The binder, an antibody Fv, covered a largely polar surface on a STAS domain-containing protein from Aquimarina. This surface comprised the basic end of a helix, the adjoining loop and strands, a neighbouring acidic pair and the C-terminal tail. All structures and binding outcomes were computed, and none was measured.

Target sequence: MELEINNVNGKIEVIGDFTSQNVHKVKEHFNYLLDHYEEVVMCLNKVKRIDEKALPVLKKIYTKAQRRSKVLFILGISNKIVFKFLKRNKLTHIYRNDY

Starting Fv: VH: QVQLQESGPGLVKPSETLSLTCTVSGGLILGQGDHLGWIRQPPGKGLEWIGSIYYSGDIDYNPSLKSRVTISVDTSKNQFSLKMNSMTAADTAVYYCARLEITVIRIRGGRRRVQRDYWGQGTLVTVSS VL: QSALTQPPSVSGAPGQRVAISCTGSSANLGAGNSVHWYQQLPRTAPKLLIYGSSKRPSGVPDRFSGSQSGTSASLVITGLQPEDEADYFCQSFDDSREMKVFGTGTKVTVL

Predicted structure:
Amino acid sequence: MELEINNVNGKIEVIGDFTSQNVHKVKEHFNYLLDHYEEVVMCLNKVKRIDEKALPVLKKIYTKAQRRSKVLFILGISNKIVFKFLKRNKLTHIYRNDY
Amino acid sequence: QVQLQESGPGLVKPSETLSLTCTVSGGLILGQGDHLGWIRQPPGKGLEWIGSIYYSGDIDYNPSLKSRVTISVDTSKNQFSLKMNSMTAADTAVYYCARLEITVIRIRGGRRRVQRDYWGQGTLVTVSS
Amino acid sequence: QSALTQPPSVSGAPGQRVAISCTGSSANLGAGNSVHWYQQLPRTAPKLLIYGSSKRPSGVPDRFSGSQSGTSASLVITGLQPEDEADYFCQSFDDSREMKVFGTGTKVTVL
């Protein structure tokens, strides 16, 4: 299964399989954005599958934003697949509700 | 208005443990986008970061101090704390707690990142026999 | 060894322009970490003056401006006033140390 990353009016949509085969694409893309921008919006609404290899990637991206004093919006709380996965792994605090 | 105040001893003997507490009033201790920190300044010298506390619960420690520093948060008391073991004369400094707020406000045509800071008044800690 | 180096002092007459450099490395300013600037008046806590390389918090006059390029940053004070006499510190994040770092500090003297 493939993963796409699309910019939709400044909202960066992660689409498809956020899984071990593709996590490096998400990591590289968002690390680049956090190197160059003060605000980054990651949208997980169109993620169809997510596995355990996505956890360290999300944690590292989130930590990088905090350390750099940058604003990272992680959206997609309505995606039940991703929400249940993050809740099970005690990571739902990364969602922002002030977007 | 958010205010920070340090509390703890002003005099510590060599080899003893320093324990400082920062009390936050006038708001939540730590919201999304906020950072807390401990900073020190030896008399007449520059500022040195001791450690940072993030909303995620992650803590960055100054590597040169990490072996003897513990930072913790008590959300029920709206406080965060610094413990520093094995104090020496080189640790004599004014100790500050600080809070960095990073928020986003809506403006015409988008959003803008806004940053504020709040500092305690500082507390002098002298390490002397 | 300081991660961010500043001149120890600069001076100017009232109304003049002064500039304070902040020199870092590929591990901090050159790694995509923004510079922030703090003003410290005598016997007081530091106060945020510039954030995100060039932005001013509410209440900071526009005679204070910041810029950042490569591994260096600059704070400029135009229209220097007596109340600007203070210590100024740049601050960033250093990726190799995994911590926030302050610059060495610059004392601004108003003649």

Numbering is sequential along each chain, and residues without a heavy-chain or light-chain label belong to the target. Each variant was built on the current lead, initially the starting Fv, and its changes were discarded unless it took over as lead.

## Variant 1

Our calculations indicated that heavy-chain H35N, D58G and D60E together strongly disfavored complex formation. Heavy-chain His35 had hydrogen-bonded to the target's Gln66 backbone and packed on Ser69, while heavy-chain Asp58 had hydrogen-bonded to Thr63. Neither smaller replacement held a steady contact. Heavy-chain Glu60 preserved the salt bridge to Arg67, apparently without compensating.

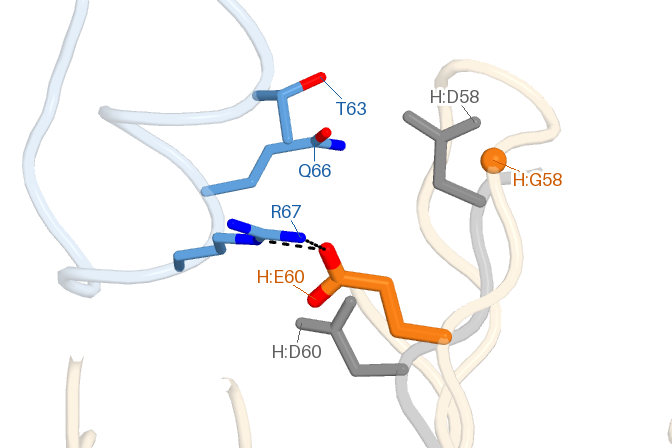
Heavy-chain D60E and D58G near target Thr63, Gln66 and Arg67, with old side chains gray, new ones orange and target residues blue. These views use one predicted model apiece and draw its polar contacts as dashes; the description keeps to bonds found in a majority of the models.

## Variant 2

Consider heavy-chain S56Y with light-chain G32Y and E98Q, which worsened predicted binding. In CDR-H2, heavy-chain Tyr56 reached the target's His93 and Ile94 but gave up the serine's hydrogen bonds to Gln66. Light-chain Tyr32 exchanged a backbone hydrogen bond to Lys70 for packing on Asp35 and His36. Although light-chain Gln98 bonded to Arg67, the bulky rings may have displaced more useful polar contacts.

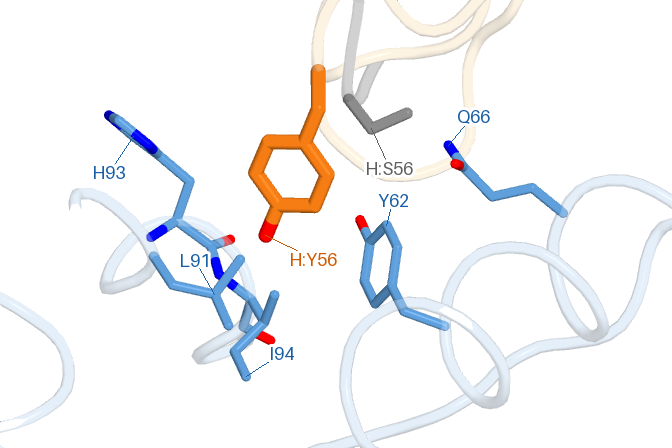
Heavy-chain S56Y with target Tyr62, Gln66, His93 and Ile94.

## Variant 3

One would expect the variant carrying heavy-chain L100Y and light-chain F93G and D95G to bind far more weakly than the current lead. It could not be placed reliably on the target. The glycines removed two CDR-L3 side chains, a ring against target Arg67 and a carboxylate paired with Arg68, plausibly leaving the basic helix end unsupported. Heavy-chain Leu100 had made no steady contact.

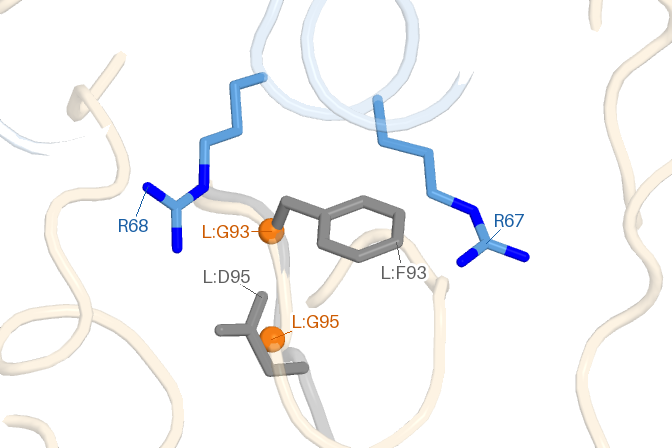
Light-chain D95G and F93G near target Arg67 and Arg68, with the variant laid onto the earlier pose.

## Variant 4

When heavy-chain I102V and R106I and light-chain S34R were introduced, the modelled complex was much weaker. In CDR-H3, heavy-chain Val102 still packed on target Ser69, but the nonpolar heavy-chain Ile106 could not replace the arginine's hydrogen bond to the Tyr99 backbone. Light-chain Arg34 turned a hydrogen bond with Glu38 into a salt bridge, while heavy-chain His35 lost its contacts.

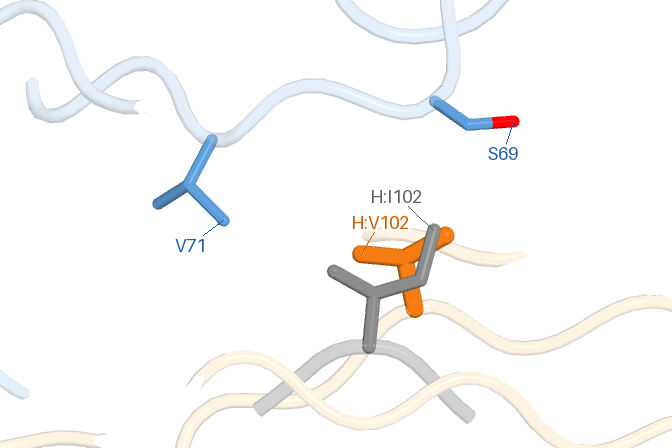
Heavy-chain I102V with target Ser69 and Val71.

## Variant 5

Heavy-chain D60Q and light-chain A31W were evaluated next, giving a looser predicted binder than the current lead. The neutral heavy-chain Gln60 packed on target Arg67 without a salt bridge, although heavy-chain Asp58 took over that pairing. Light-chain Trp31 lay against Asp35 and lost the backbone hydrogen bond to Arg68. Two hydrogen bonds to Gln66 also disappeared, which may have contributed.

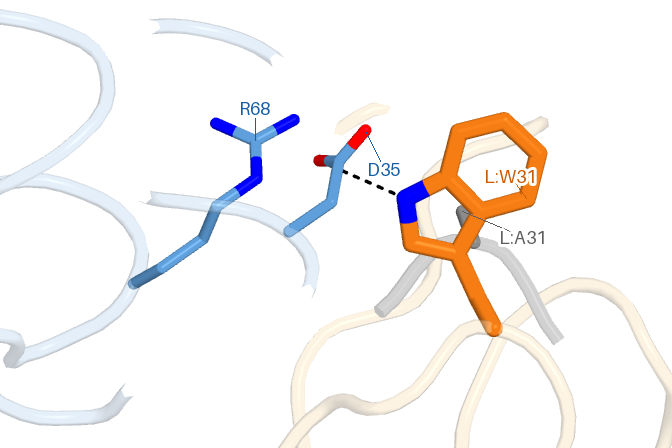
Light-chain A31W with target Asp35 and Arg68.

## Variant 6

The variant with heavy-chain G33A and R106K and light-chain G52S probably bound less strongly, according to the calculations. Heavy-chain Lys106 kept the positive charge but not the bond to the target's Tyr99 backbone, suggesting that arginine's reach or geometry mattered. Heavy-chain Ala33 only grazed Arg96. Light-chain Ser52 gained a hydrogen bond to Glu38, while heavy-chain Arg111 lost its salt bridge to Glu39.

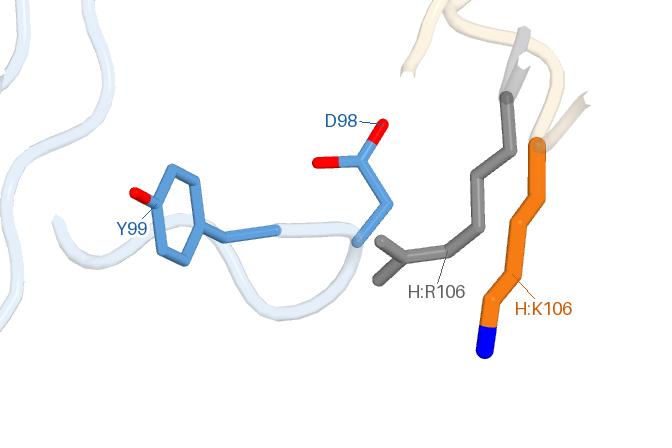
Heavy-chain R106K with target Asp98 and Tyr99.

## Variant 7

Our calculations indicated that heavy-chain I102V and G110V with light-chain F93W favored complex formation. Heavy-chain Val102 kept its packing on target Ser69 and added a backbone hydrogen bond to Arg96. Light-chain Trp93 offered Arg67 a broader aromatic face, a common partner for guanidinium groups, whereas heavy-chain Val110 made no steady contact. Heavy-chain Gln32 gained a bond to the Asn97 backbone, and heavy-chain Asp58 released Thr63. No single change could be credited, and all three were carried forward in the new lead.

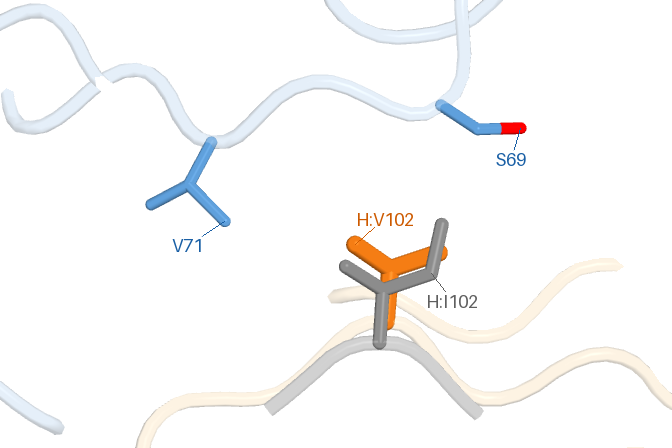
Heavy-chain I102V beside target Ser69 and Val71.

## Variant 8

Consider heavy-chain S56D with light-chain S54T, a pair predicted to worsen binding. Heavy-chain Asp56 packed on the target's Tyr62 and His93 but lost the hydrogen bond to Gln66, perhaps because a carboxylate cannot donate one as a hydroxyl does. Light-chain residue 54 had no steady contact in either form.

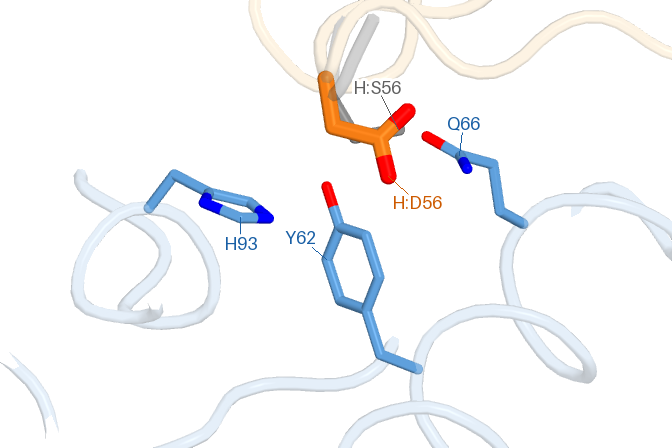
Heavy-chain S56D with target Tyr62, Gln66 and His93.

## Variant 9

One would expect heavy-chain V102A with light-chain A31K and G52R to bind more weakly than the current lead. Heavy-chain Ala102, perhaps too short, lost both the packing on target Ser69 and the bond to Arg96, and nearby heavy-chain Val104 came away from Val71. Light-chain Lys31 retained the backbone bond to Arg68. Light-chain Arg52 formed a salt bridge with Glu38, but the added charge pairing did not rescue the variant.

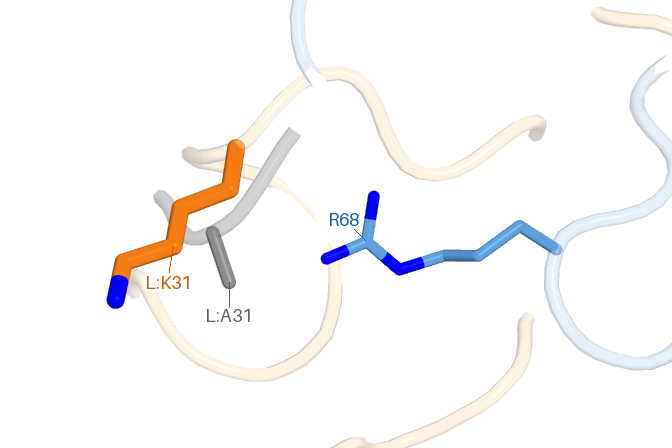
Light-chain A31K with target Arg68.

## Variant 10

When heavy-chain Y54H, V102E and R106Y were introduced, the predicted complex was much weaker, with no dependable binding orientation. The original side chains had packed on target Gln66, packed on Ser69 and brushed Tyr99, respectively. Burying a carboxylate in place of valine could have been costly, although the three changes were not separated.

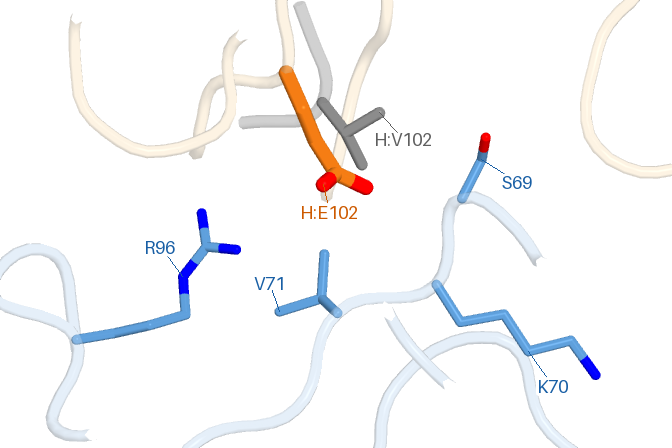
Heavy-chain V102E near target Ser69, Lys70, Val71 and Arg96, with the variant laid onto the earlier pose.

## Variant 11

Heavy-chain Y54I with light-chain G32A and S34N yielded a far looser predicted binder than the current lead. Heavy-chain Ile54 still packed on target Gln66, but heavy-chain Ser56 lost Tyr62 and Gln66, suggesting that the ring had helped position CDR-H2. Light-chain Asn34 kept the hydrogen bond to Glu38. Light-chain Ala32, like the earlier tyrosine, met Asp35 and lost the backbone bond to Lys70.

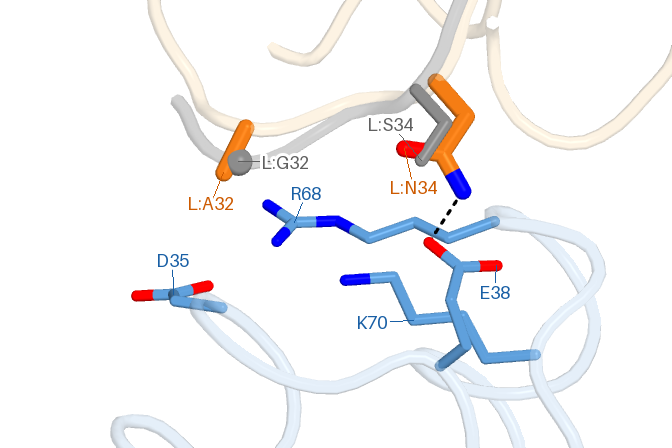
Light-chain G32A and S34N with target Asp35, Glu38, Arg68 and Lys70.

## Variant 12

The variant with heavy-chain Y55H and light-chain W93Y was predicted to bind much less strongly. Light-chain Tyr93 still packed on target Arg67, and heavy-chain residue 55 was only lightly engaged before and after. Heavy-chain Gln32 lost its bond to Asn97 and heavy-chain Ser56 its packing on Tyr62, but these shifts did not readily explain so large a decline.

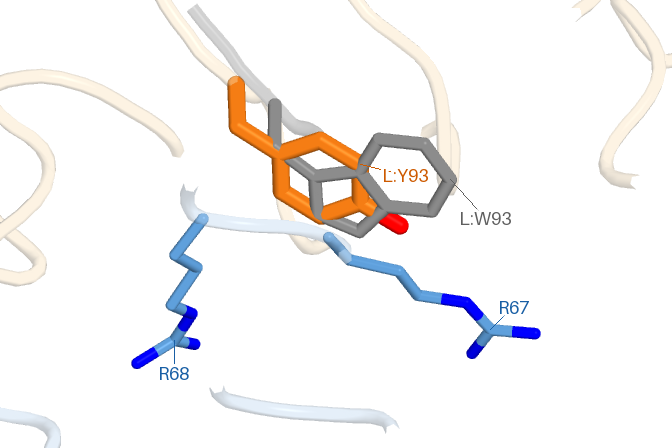
Light-chain W93Y with target Arg67 and Arg68.

## Variant 13

Our calculations indicated that heavy-chain V104I with light-chain G32A and S34T disfavored complex formation. Heavy-chain Ile104 covered the same hydrophobic patch as valine, target Val71 and Phe73. Light-chain Thr34 lost the hydrogen bond to Glu38, and light-chain Ala32 again lost the bond to Lys70. Glycine may have allowed a CDR-L1 backbone placement that even a methyl group disturbed.

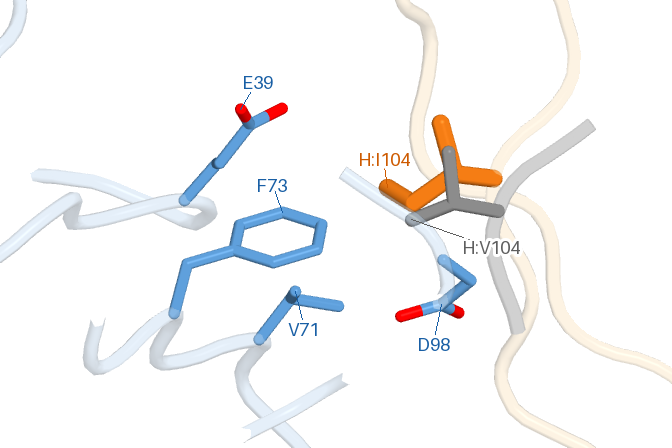
Heavy-chain V104I with target Glu39, Val71, Phe73 and Asp98.

## Variant 14

Consider heavy-chain Y55K and R106G, which sharply worsened predicted binding. Heavy-chain Lys55 gained a backbone hydrogen bond to target His93, while heavy-chain Gly106 abandoned a slight contact with Tyr99. In CDR-H1, heavy-chain Gln32 lost its hold on Tyr95, Arg96 and Asn97, so loosening along the target's tail was a plausible cause.

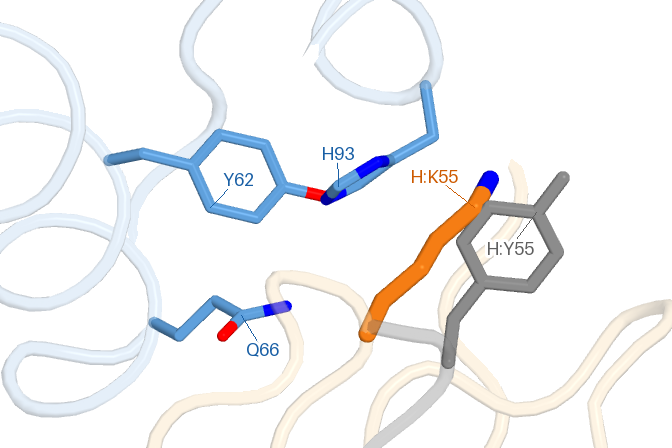
Heavy-chain Y55K with target Tyr62, Gln66 and His93.

## Variant 15

One would expect heavy-chain T103Y with light-chain A31R and W93E to bind more weakly than the current lead. Light-chain Glu93 lay against target Arg67 and Arg68 without forming a salt bridge, so opposite charge did not appear to substitute for the ring. Light-chain Arg31 lost the backbone bond to Arg68, and heavy-chain Tyr103 had no steady contact. Light-chain Asp95 also came near the like-charged Asp35.

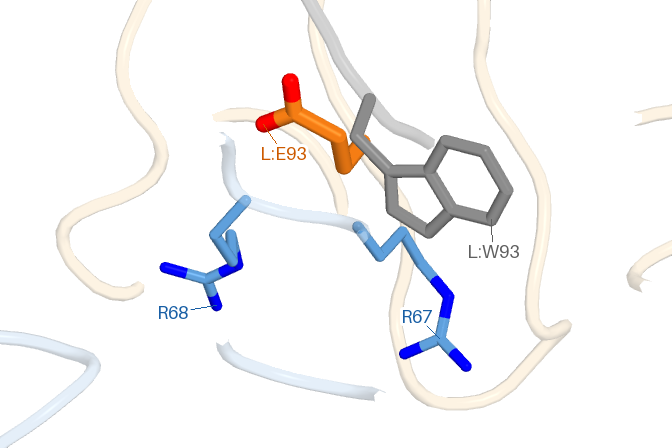
Light-chain W93E with target Arg67 and Arg68.

## Variant 16

When heavy-chain Y54F and S56T and light-chain A31Y were introduced, predicted binding was essentially unchanged, and the current lead was retained. Heavy-chain Phe54 packed on target Gln66, suggesting that the tyrosine hydroxyl was dispensable. Heavy-chain Thr56 kept a hydroxyl and the Gln66 hydrogen bond, and added contacts with His93. These may have offset the backbone bond to Arg68 lost by light-chain Tyr31.

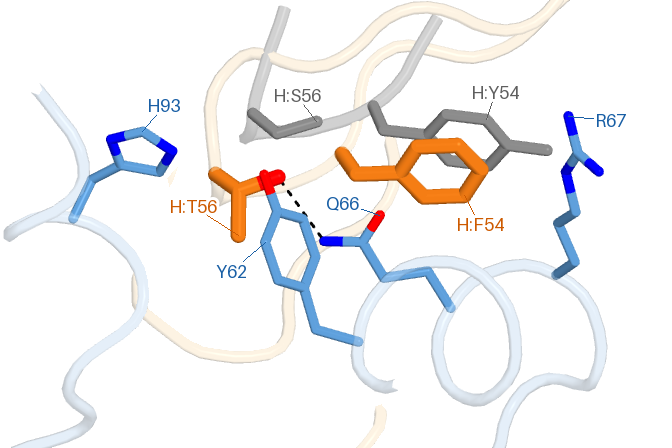
Heavy-chain S56T and Y54F with target Tyr62, Gln66, Arg67 and His93.

## Variant 17

Heavy-chain Y54H and S56I produced a far looser predicted binder than the current lead. Heavy-chain His54 scarcely reached target Gln66, and heavy-chain Ile56, lacking a hydroxyl, lost both Gln66 and Tyr62. CDR-H3 contacts with Ser69, Val71 and Glu38 also vanished, suggesting that this pair of positions helped seat the whole Fv.

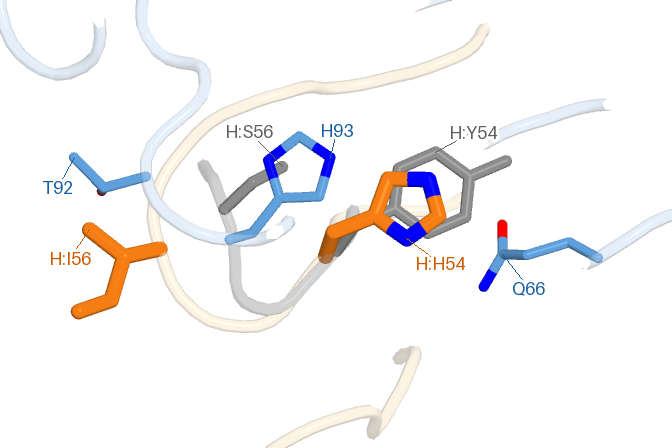
Heavy-chain S56I and Y54H near target Gln66, Thr92 and His93, with the old binder laid onto the new pose.

## Variant 18

The variant with light-chain V35A and P57A probably bound more strongly, according to the calculations, and became the lead. Neither position, in CDR-L1 and CDR-L2 respectively, touched the target steadily before or after. Heavy-chain Gln115 replaced heavy-chain Arg113 as hydrogen-bond partner of the target's Ser69 backbone. The contacts did not explain the gain, which may have reflected an indirect adjustment of the loops.

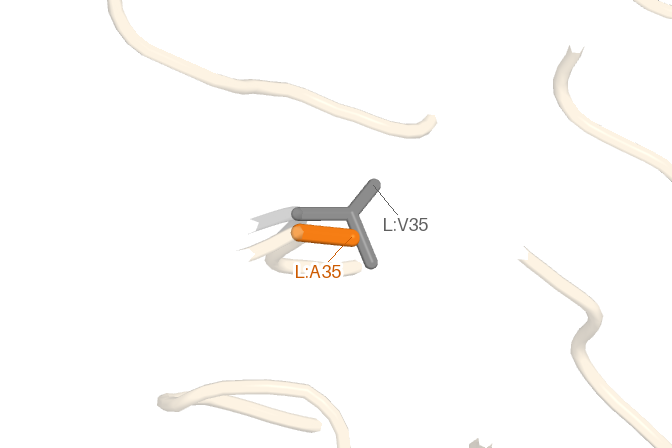
Light-chain V35A, with no target residue close enough to be drawn.

## What the predictions favored

Variant 18 was the best design overall, with a confidently modelled interface and far better predicted binding than the starting Fv. It carried heavy-chain I102V and G110V and light-chain V35A, P57A and F93W.

Final Fv: VH: QVQLQESGPGLVKPSETLSLTCTVSGGLILGQGDHLGWIRQPPGKGLEWIGSIYYSGDIDYNPSLKSRVTISVDTSKNQFSLKMNSMTAADTAVYYCARLEVTVIRIRGVRRRVQRDYWGQGTLVTVSS VL: QSALTQPPSVSGAPGQRVAISCTGSSANLGAGNSAHWYQQLPRTAPKLLIYGSSKRASGVPDRFSGSQSGTSASLVITGLQPEDEADYFCQSWDDSREMKVFGTGTKVTVL

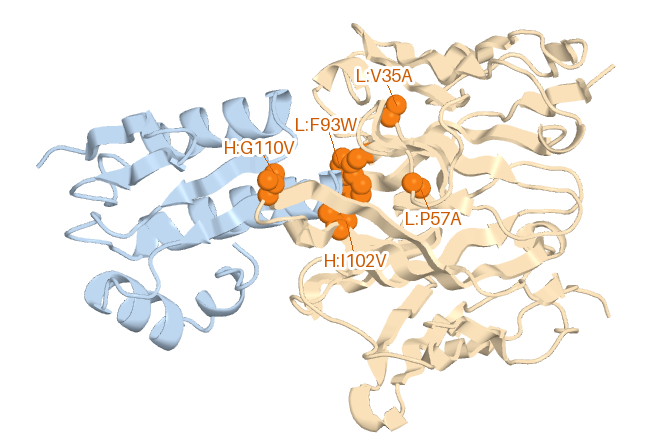
The final complex, with the target pale blue, the binder pale orange and side chains that differ from the start as orange spheres.

Because changes came in groups, preferences at single positions remained inferences. At the target's basic helix end, the predictions favored light-chain Trp93 and an acidic heavy-chain residue 60 against Arg67, with light-chain Asn33 and Asp95 against Arg68. Gln66 was best served by tyrosine or phenylalanine at heavy-chain position 54 and a small hydroxyl residue, serine or threonine, at heavy-chain position 56.

Along the loop and strand, the favored partners were compact hydrophobic side chains, heavy-chain Val102 on Ser69 and heavy-chain Val104 on Val71 and Phe73. Light-chain Gly32 bonded to Lys70 through its backbone. The acidic pair, Glu38 and Glu39, was met by light-chain Ser34 and heavy-chain Arg111 and Arg113, while heavy-chain Gln32 and Arg106 held the backbone of the tail.

The predictions argued against adding any tested side chain at light-chain position 32, removing the hydroxyl at heavy-chain position 56, or replacing heavy-chain Tyr55 or Arg106. They also disfavored stripping the side chains that faced Arg67 and Arg68, and gave no support to pursuing extra salt bridges to Glu38 at the expense of existing packing and hydrogen bonds.